Human cell adhesion molecule 2 is a cell-surface protein of the immunoglobulin superfamily, and its Ig-like C2-type domain was the target for a nanobody. The site combined strands from both ends of the domain with neighbouring loops, one of them rich in proline.

Target sequence: PSVKIIPSTPFPQEGQPLILTCESKGKPLPEPVLWTKDGGELPDPDRMVVSGRELNILFLNKTDNGTYRCEATNTIGQSSAEYVLI

Starting nanobody, numbered sequentially rather than by an antibody scheme: QVQLVESGGGLVQPGGSLRLSCAASGFDFDKYTMNWVRQPPGKGLEWVSDIEGNTGEKTYADSVEGRFTIIRDNDKKMVYLQMTSLKTEDTAVYYCARGYFYDSNGYYDGSLVYEGQGTQVTVSS

All structures and binding changes described here were computed predictions, not experimental observations.

Initially, binder L45, Y95 and Y114 gathered around the target's P7 to F11 segment, while binder W47 lay against target K4, I6, K25 and G26. Binder D50 and D62 formed salt bridges with target K4 and K27, respectively. Each variant was compared with its parent, the best design up to that point.

The first variant carried D109->Y in the binder's CDR3 loop, where the aspartate had grazed target E82. Predicted affinity was compromised. The variant could not be placed reliably on the target, and so faint an original contact offered little explanation.

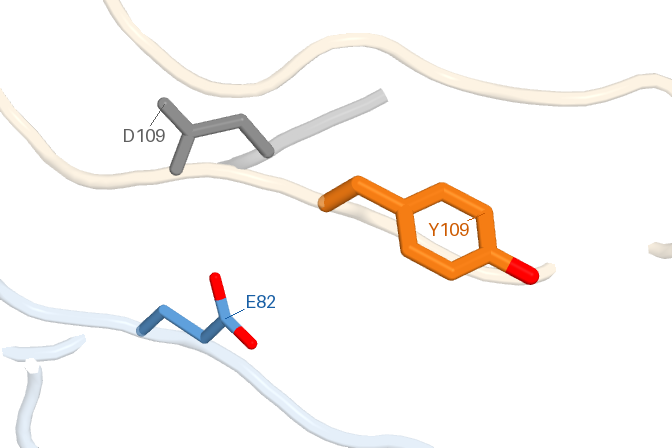
D109->Y beside target E82, with the old side chain in gray, the new one in orange and the target in blue. Each close-up shows one of several predicted models, with close polar atoms joined by dashes; the discussion ignores those that don't recur across predictions.

T33->S, at a CDR1 position without steady target contact, was paired with S111->T in CDR3. S111 had rested against target V84 and hydrogen-bonded to its backbone. With these mutations, modelled binding went down, and no dependable complex emerged. Threonine's branching methyl may have crowded the target strand, although the two effects were not separated.

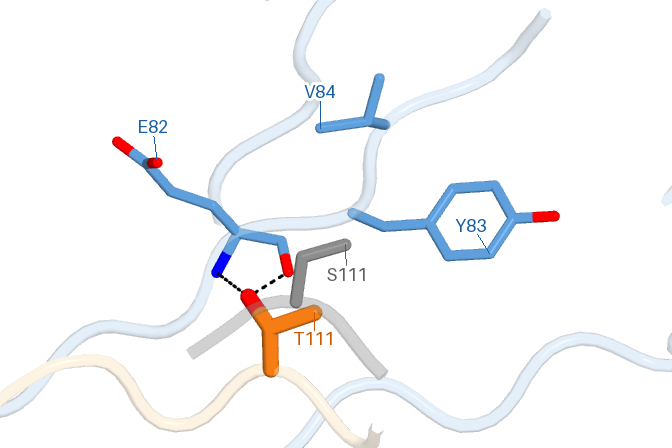
S111->T with target E82, Y83 and V84.

Y114->M replaced a ring at the end of CDR3 that had nestled against target P7, P10 and F11. Computed binding was much lower, and the binder's placement became uncertain. Aromatic faces stack well on proline rings, an arrangement that flexible methionine probably could not reproduce.

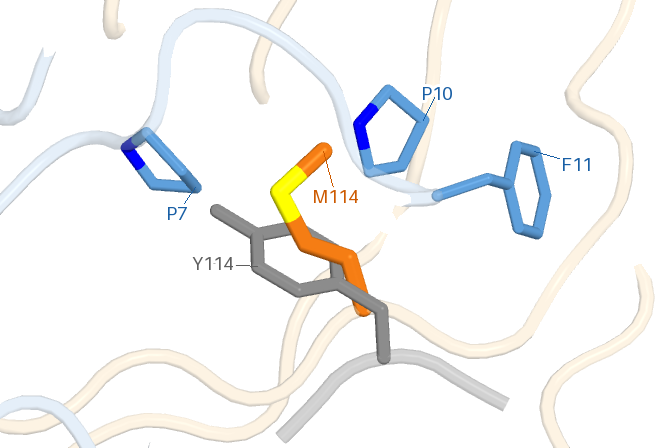
Y114->M with target P7, P10 and F11.

N54->Y changed a CDR2 residue with no lasting target contact, while S111->E replaced the serine bonded to target V84. Predicted affinity was severely compromised, with no well-defined complex. Repulsion between the new glutamate and target E82 was plausible, but the tyrosine could also have contributed.

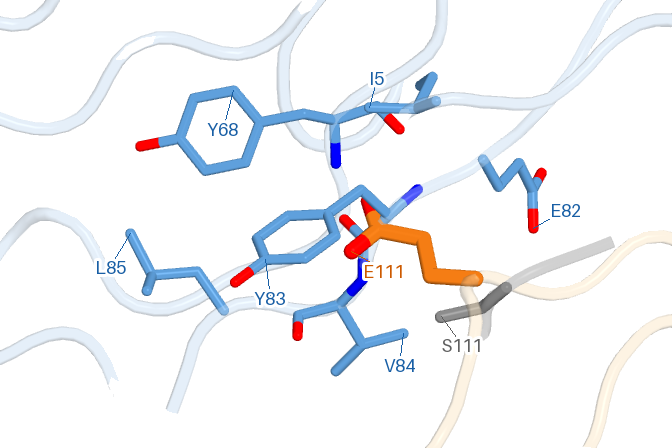
S111->E, overlaid on the parent's pose, near target E82, Y83 and V84.

S111->A and Y114->L removed both the hydroxyl beside target V84 and the ring against target P7, P10 and F11. Expected binding went down. No trustworthy structure resulted, and the loss of either group could have been responsible.

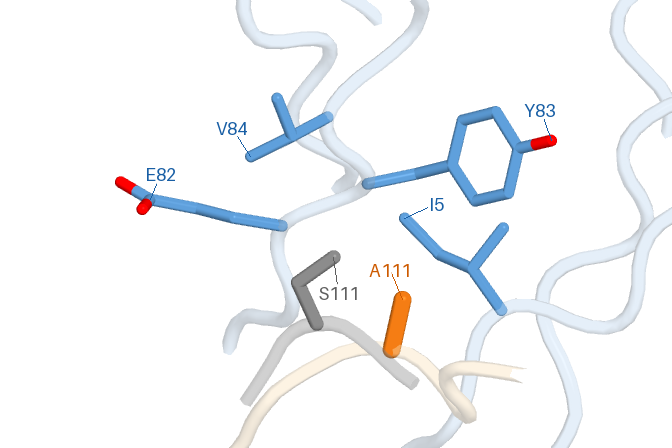
S111->A with target I5, E82, Y83 and V84.

G110->Q and S111->N altered adjacent residues that had brushed target E82 and bonded to target V84, respectively. Predicted binding was steady, and the parent was retained. Q110 only skimmed target V3, A81 and E82, while N111 preserved both the packing and the hydrogen bond at V84. A neutral amide could apparently stand in for the hydroxyl in this setting.

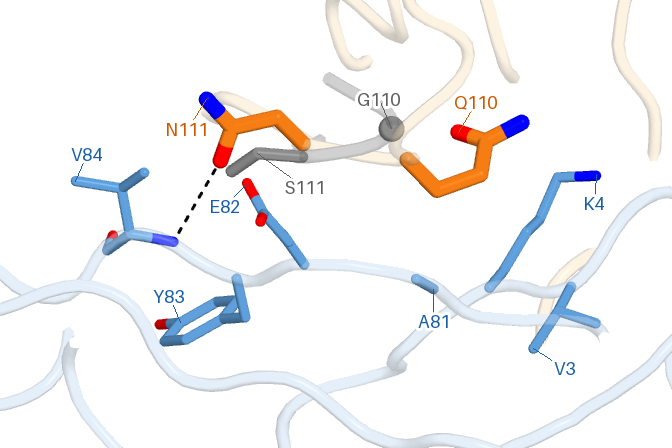
G110->Q and S111->N near target V3, A81, E82 and V84.

Y114->F removed only the hydroxyl from the ring lying against target P7, P10 and F11. Predicted affinity was greatly improved, and this variant became the parent. F114 kept the same partners, although binder Y107 lost contact with target P1. The nonpolar patch probably favoured a ring with no hydroxyl to strip of water.

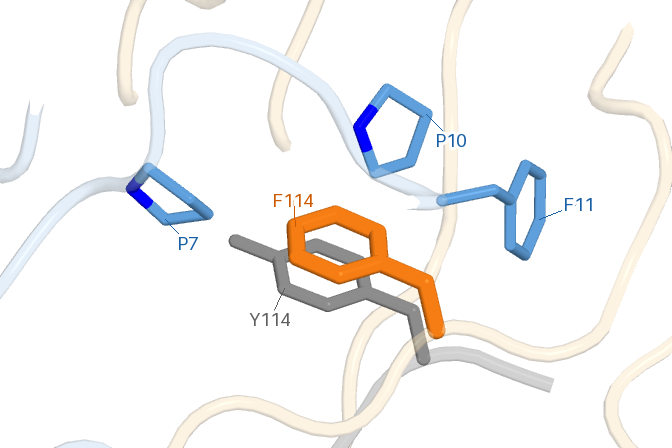
Y114->F against target P7, P10 and F11.

D109->S removed a negative charge that now sat close to target E82, and F114->S removed the ring from the proline-rich patch. Modelled binding fell sharply, leaving no reliable pose. Lost nonpolar packing probably outweighed any relief of repulsion.

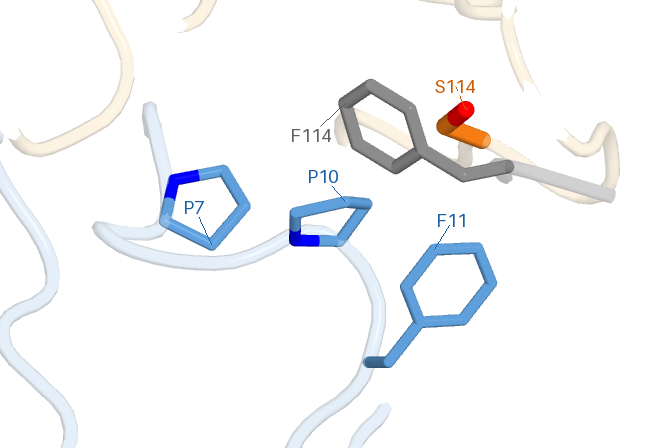
F114->S with target P7, P10 and F11.

Y108->P and S111->E changed two CDR3 residues, the first touching target P1 and the second target Y83 and V84. Computed binding was lower. P108 just reached target S80, and E111 still touched V84 but lacked the hydrogen bond and the Y83 contact. Binder N35 gained a hydrogen bond to target K4, and binder D109 no longer sat against E82, but these changes apparently did not offset the losses.

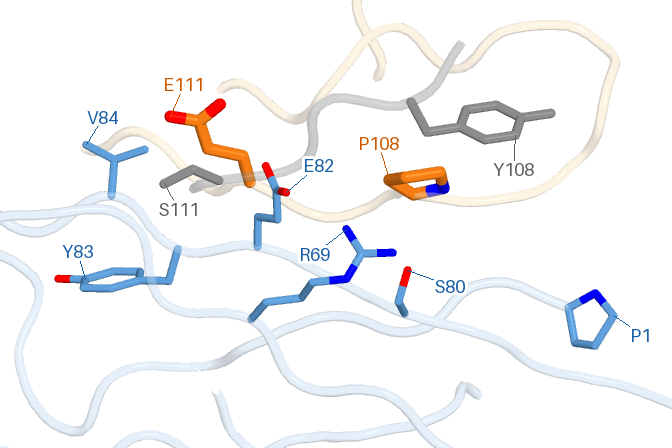
Y108->P and S111->E near target P1, S80, E82, Y83 and V84.

Y100->G removed a CDR3 side chain that had touched target P1 and hydrogen-bonded to the backbone of target V3, while F114->H changed the ring on the proline-rich patch. Predicted affinity was badly compromised, and the complex was poorly defined. Histidine may have been too polar for the patch, and glycine may have loosened the loop.

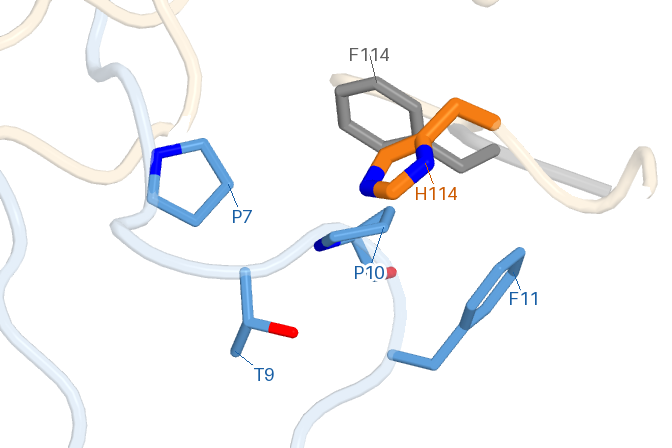
F114->H, overlaid on the parent's pose, with target P7, T9, P10 and F11.

D50->W replaced the aspartate at the start of CDR2 that had paired with target K4. Expected binding dropped steeply, and no convincing arrangement was found. The likely cause was the exchange of a salt bridge for a bulky, uncharged ring.

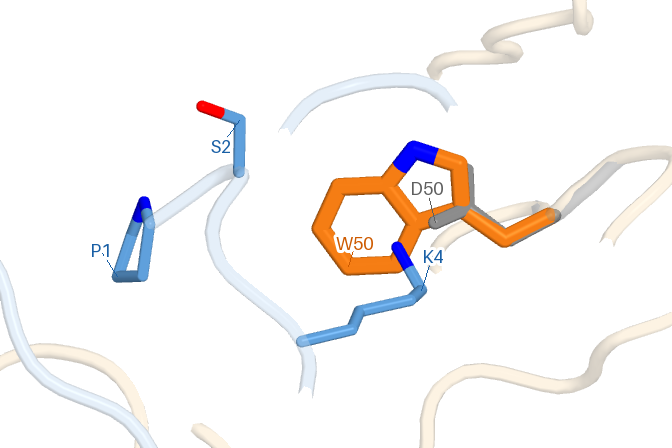
D50->W, overlaid on the parent's pose, with target P1, S2 and K4.

S111->R put a long, positive side chain where serine had met target Y83 and V84. Predicted binding was much lower. R111 formed a salt bridge with target E82, and binder D109 no longer crowded that charge. Packing on V84 survived, but its backbone hydrogen bond and the Y83 contact did not. The ion pair seemed a poor substitute for serine's close fit.

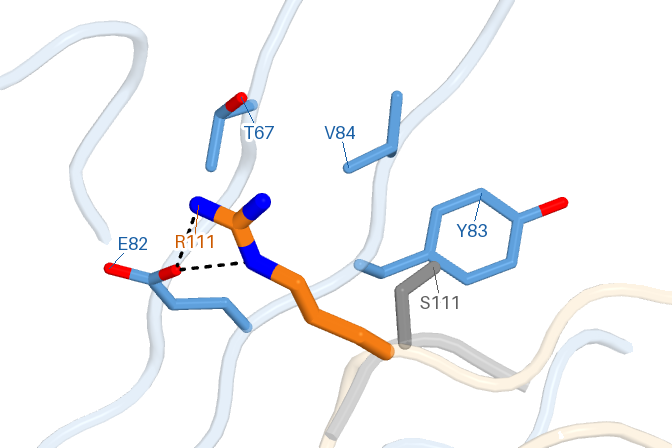
S111->R with target T67, E82, Y83 and V84.

Y100->M and S111->W replaced the binder's partners for target P1 and V3 and for target Y83 and V84. Predicted affinity was essentially unaltered, and neither mutation was kept. M100 made no persistent contact, and W111 leaned on V84 without the hydrogen bond. That bond was therefore dispensable here, perhaps because the broad ring compensated.

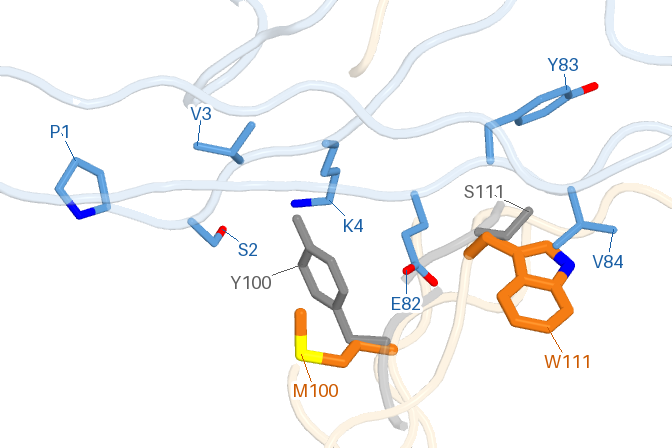
Y100->M and S111->W near target P1, V3, Y83 and V84.

Y100->F and Y108->P changed two tyrosines that had both touched target P1. Modelled binding stayed put, as did the parent. Neither new residue held a steady contact, while binder D62 gained packing against target K27. The tyrosines' contacts appeared to be minor or readily offset.

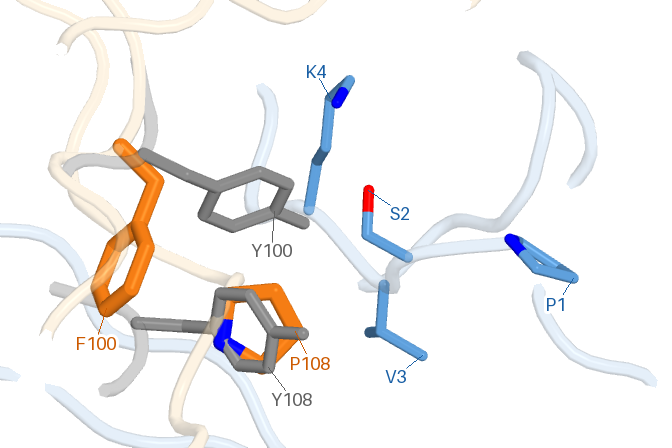
Y100->F and Y108->P with target P1, S2, V3 and K4.

T33->S in CDR1 and F101->K in CDR3 altered residues with no consistent hold on the target. Computed binding was higher, and both mutations passed into the parent. Neither new residue engaged the target, but binder Y107 regained target P1 and binder D109 escaped the like charge of target E82. An indirect adjustment of CDR3 was plausible, though neither mutation could be credited alone.

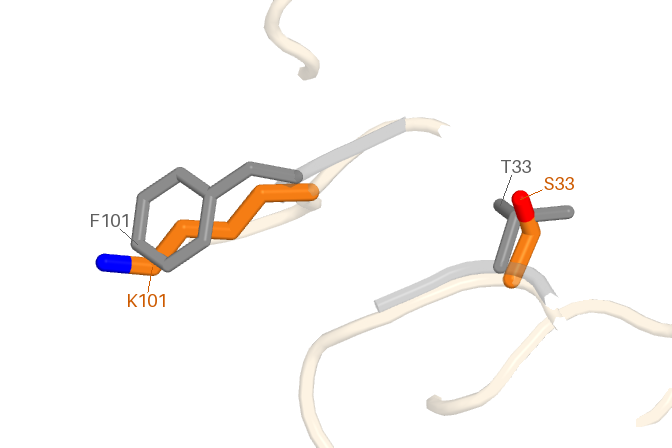
T33->S and F101->K, with no target residue close enough to be drawn.

D109->R replaced an aspartate that now hydrogen-bonded to target S80 and touched target A81, and F114->L replaced the ring against target P7, P10 and F11. Predicted affinity was severely compromised, with no secure placement. The result fitted a need for an aromatic ring at binder position 114, although arginine may have added to the cost.

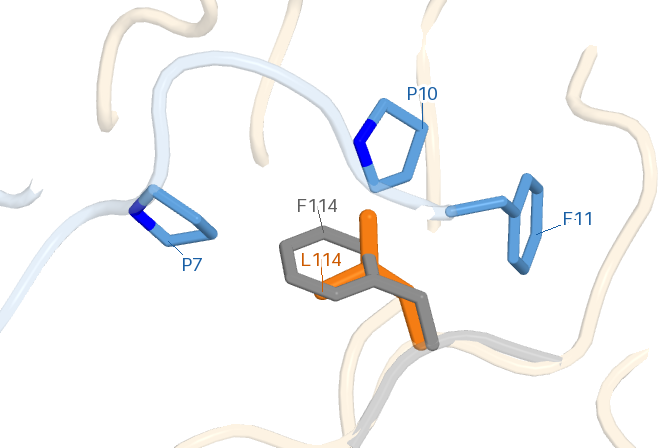
F114->L, overlaid on the parent's pose, with target P7, P10 and F11.

S111->I exchanged the serine beside target Y83 and V84 for a branched hydrocarbon. Expected binding went down. I111 touched target E82 and V84 without the hydrogen bond or the Y83 contact, and binder Y107 released target P1. As with threonine, branching next to the backbone may have fitted poorly against the strand.

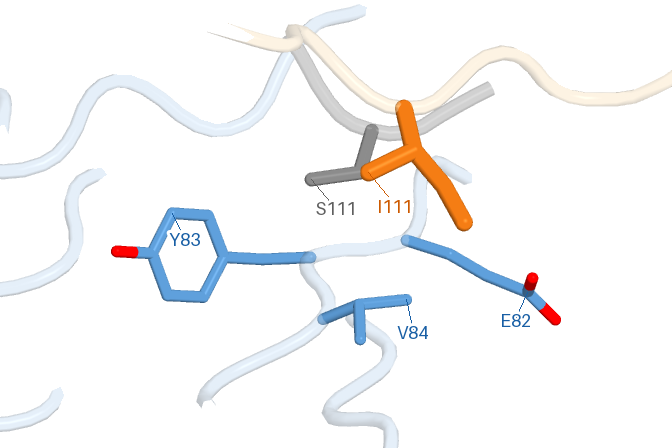
S111->I with target E82, Y83 and V84.

Y100->V shortened a residue resting on target P1, and D109->E lengthened the one contacting target S80 and A81. Predicted binding was higher, and both mutations were kept. V100 still met P1, whereas E109 had no stable partner. Binder Y107 lost P1, and binder S111 lost its packing on target V84 while keeping the hydrogen bond. These contacts did not explain the gain.

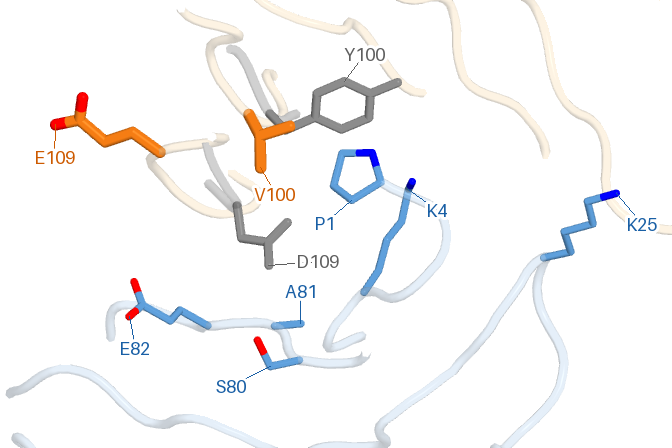
Y100->V and D109->E near target P1, K4, S80, A81 and E82.

This variant was the best overall, carrying T33->S, Y100->V, F101->K, D109->E and Y114->F. Its interface was modelled with confidence, and its predicted binding was far better than that of the starting nanobody.

Final sequence: QVQLVESGGGLVQPGGSLRLSCAASGFDFDKYSMNWVRQPPGKGLEWVSDIEGNTGEKTYADSVEGRFTIIRDNDKKMVYLQMTSLKTEDTAVYYCARGVKYDSNGYYEGSLVFEGQGTQVTVSS

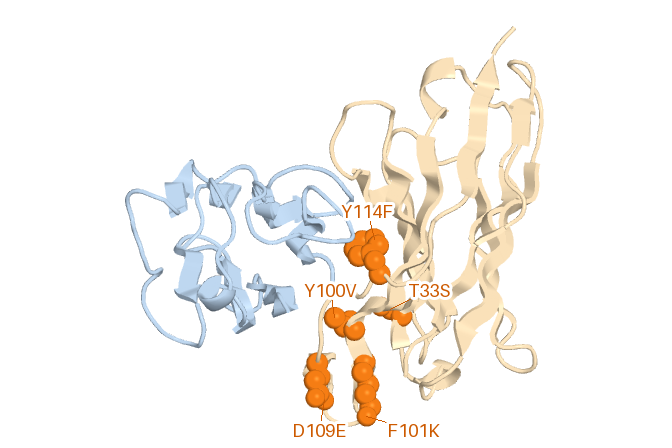
The final complex, with the target in pale blue, the binder in pale orange and the side chains that differ from the start as orange spheres.

Taken together, the predictions favoured nonpolar cover for the target's proline-rich segment. Phenylalanine at binder position 114 was the clearest preference, and every variant with methionine, leucine, serine or histidine there fared worse. Binder L45 and Y95 completed this cover, with L45 also making a backbone hydrogen bond to target S8. Binder W47 lay across target K4 and I6, and the acidic D50 and D62 paired with target K4 and K27. Of these five supporting residues only D50 was mutated, and the result argued for keeping its charge.

At binder position 111, the predictions favoured a small, neutral hydrogen-bond partner for the backbone of target V84. Serine served well, asparagine and even tryptophan were tolerated in double mutants, and charged or beta-branched side chains were best avoided. Contacts near target P1 were more negotiable, and binder S33 with K101, like V100 with E109, was supported only as a pair.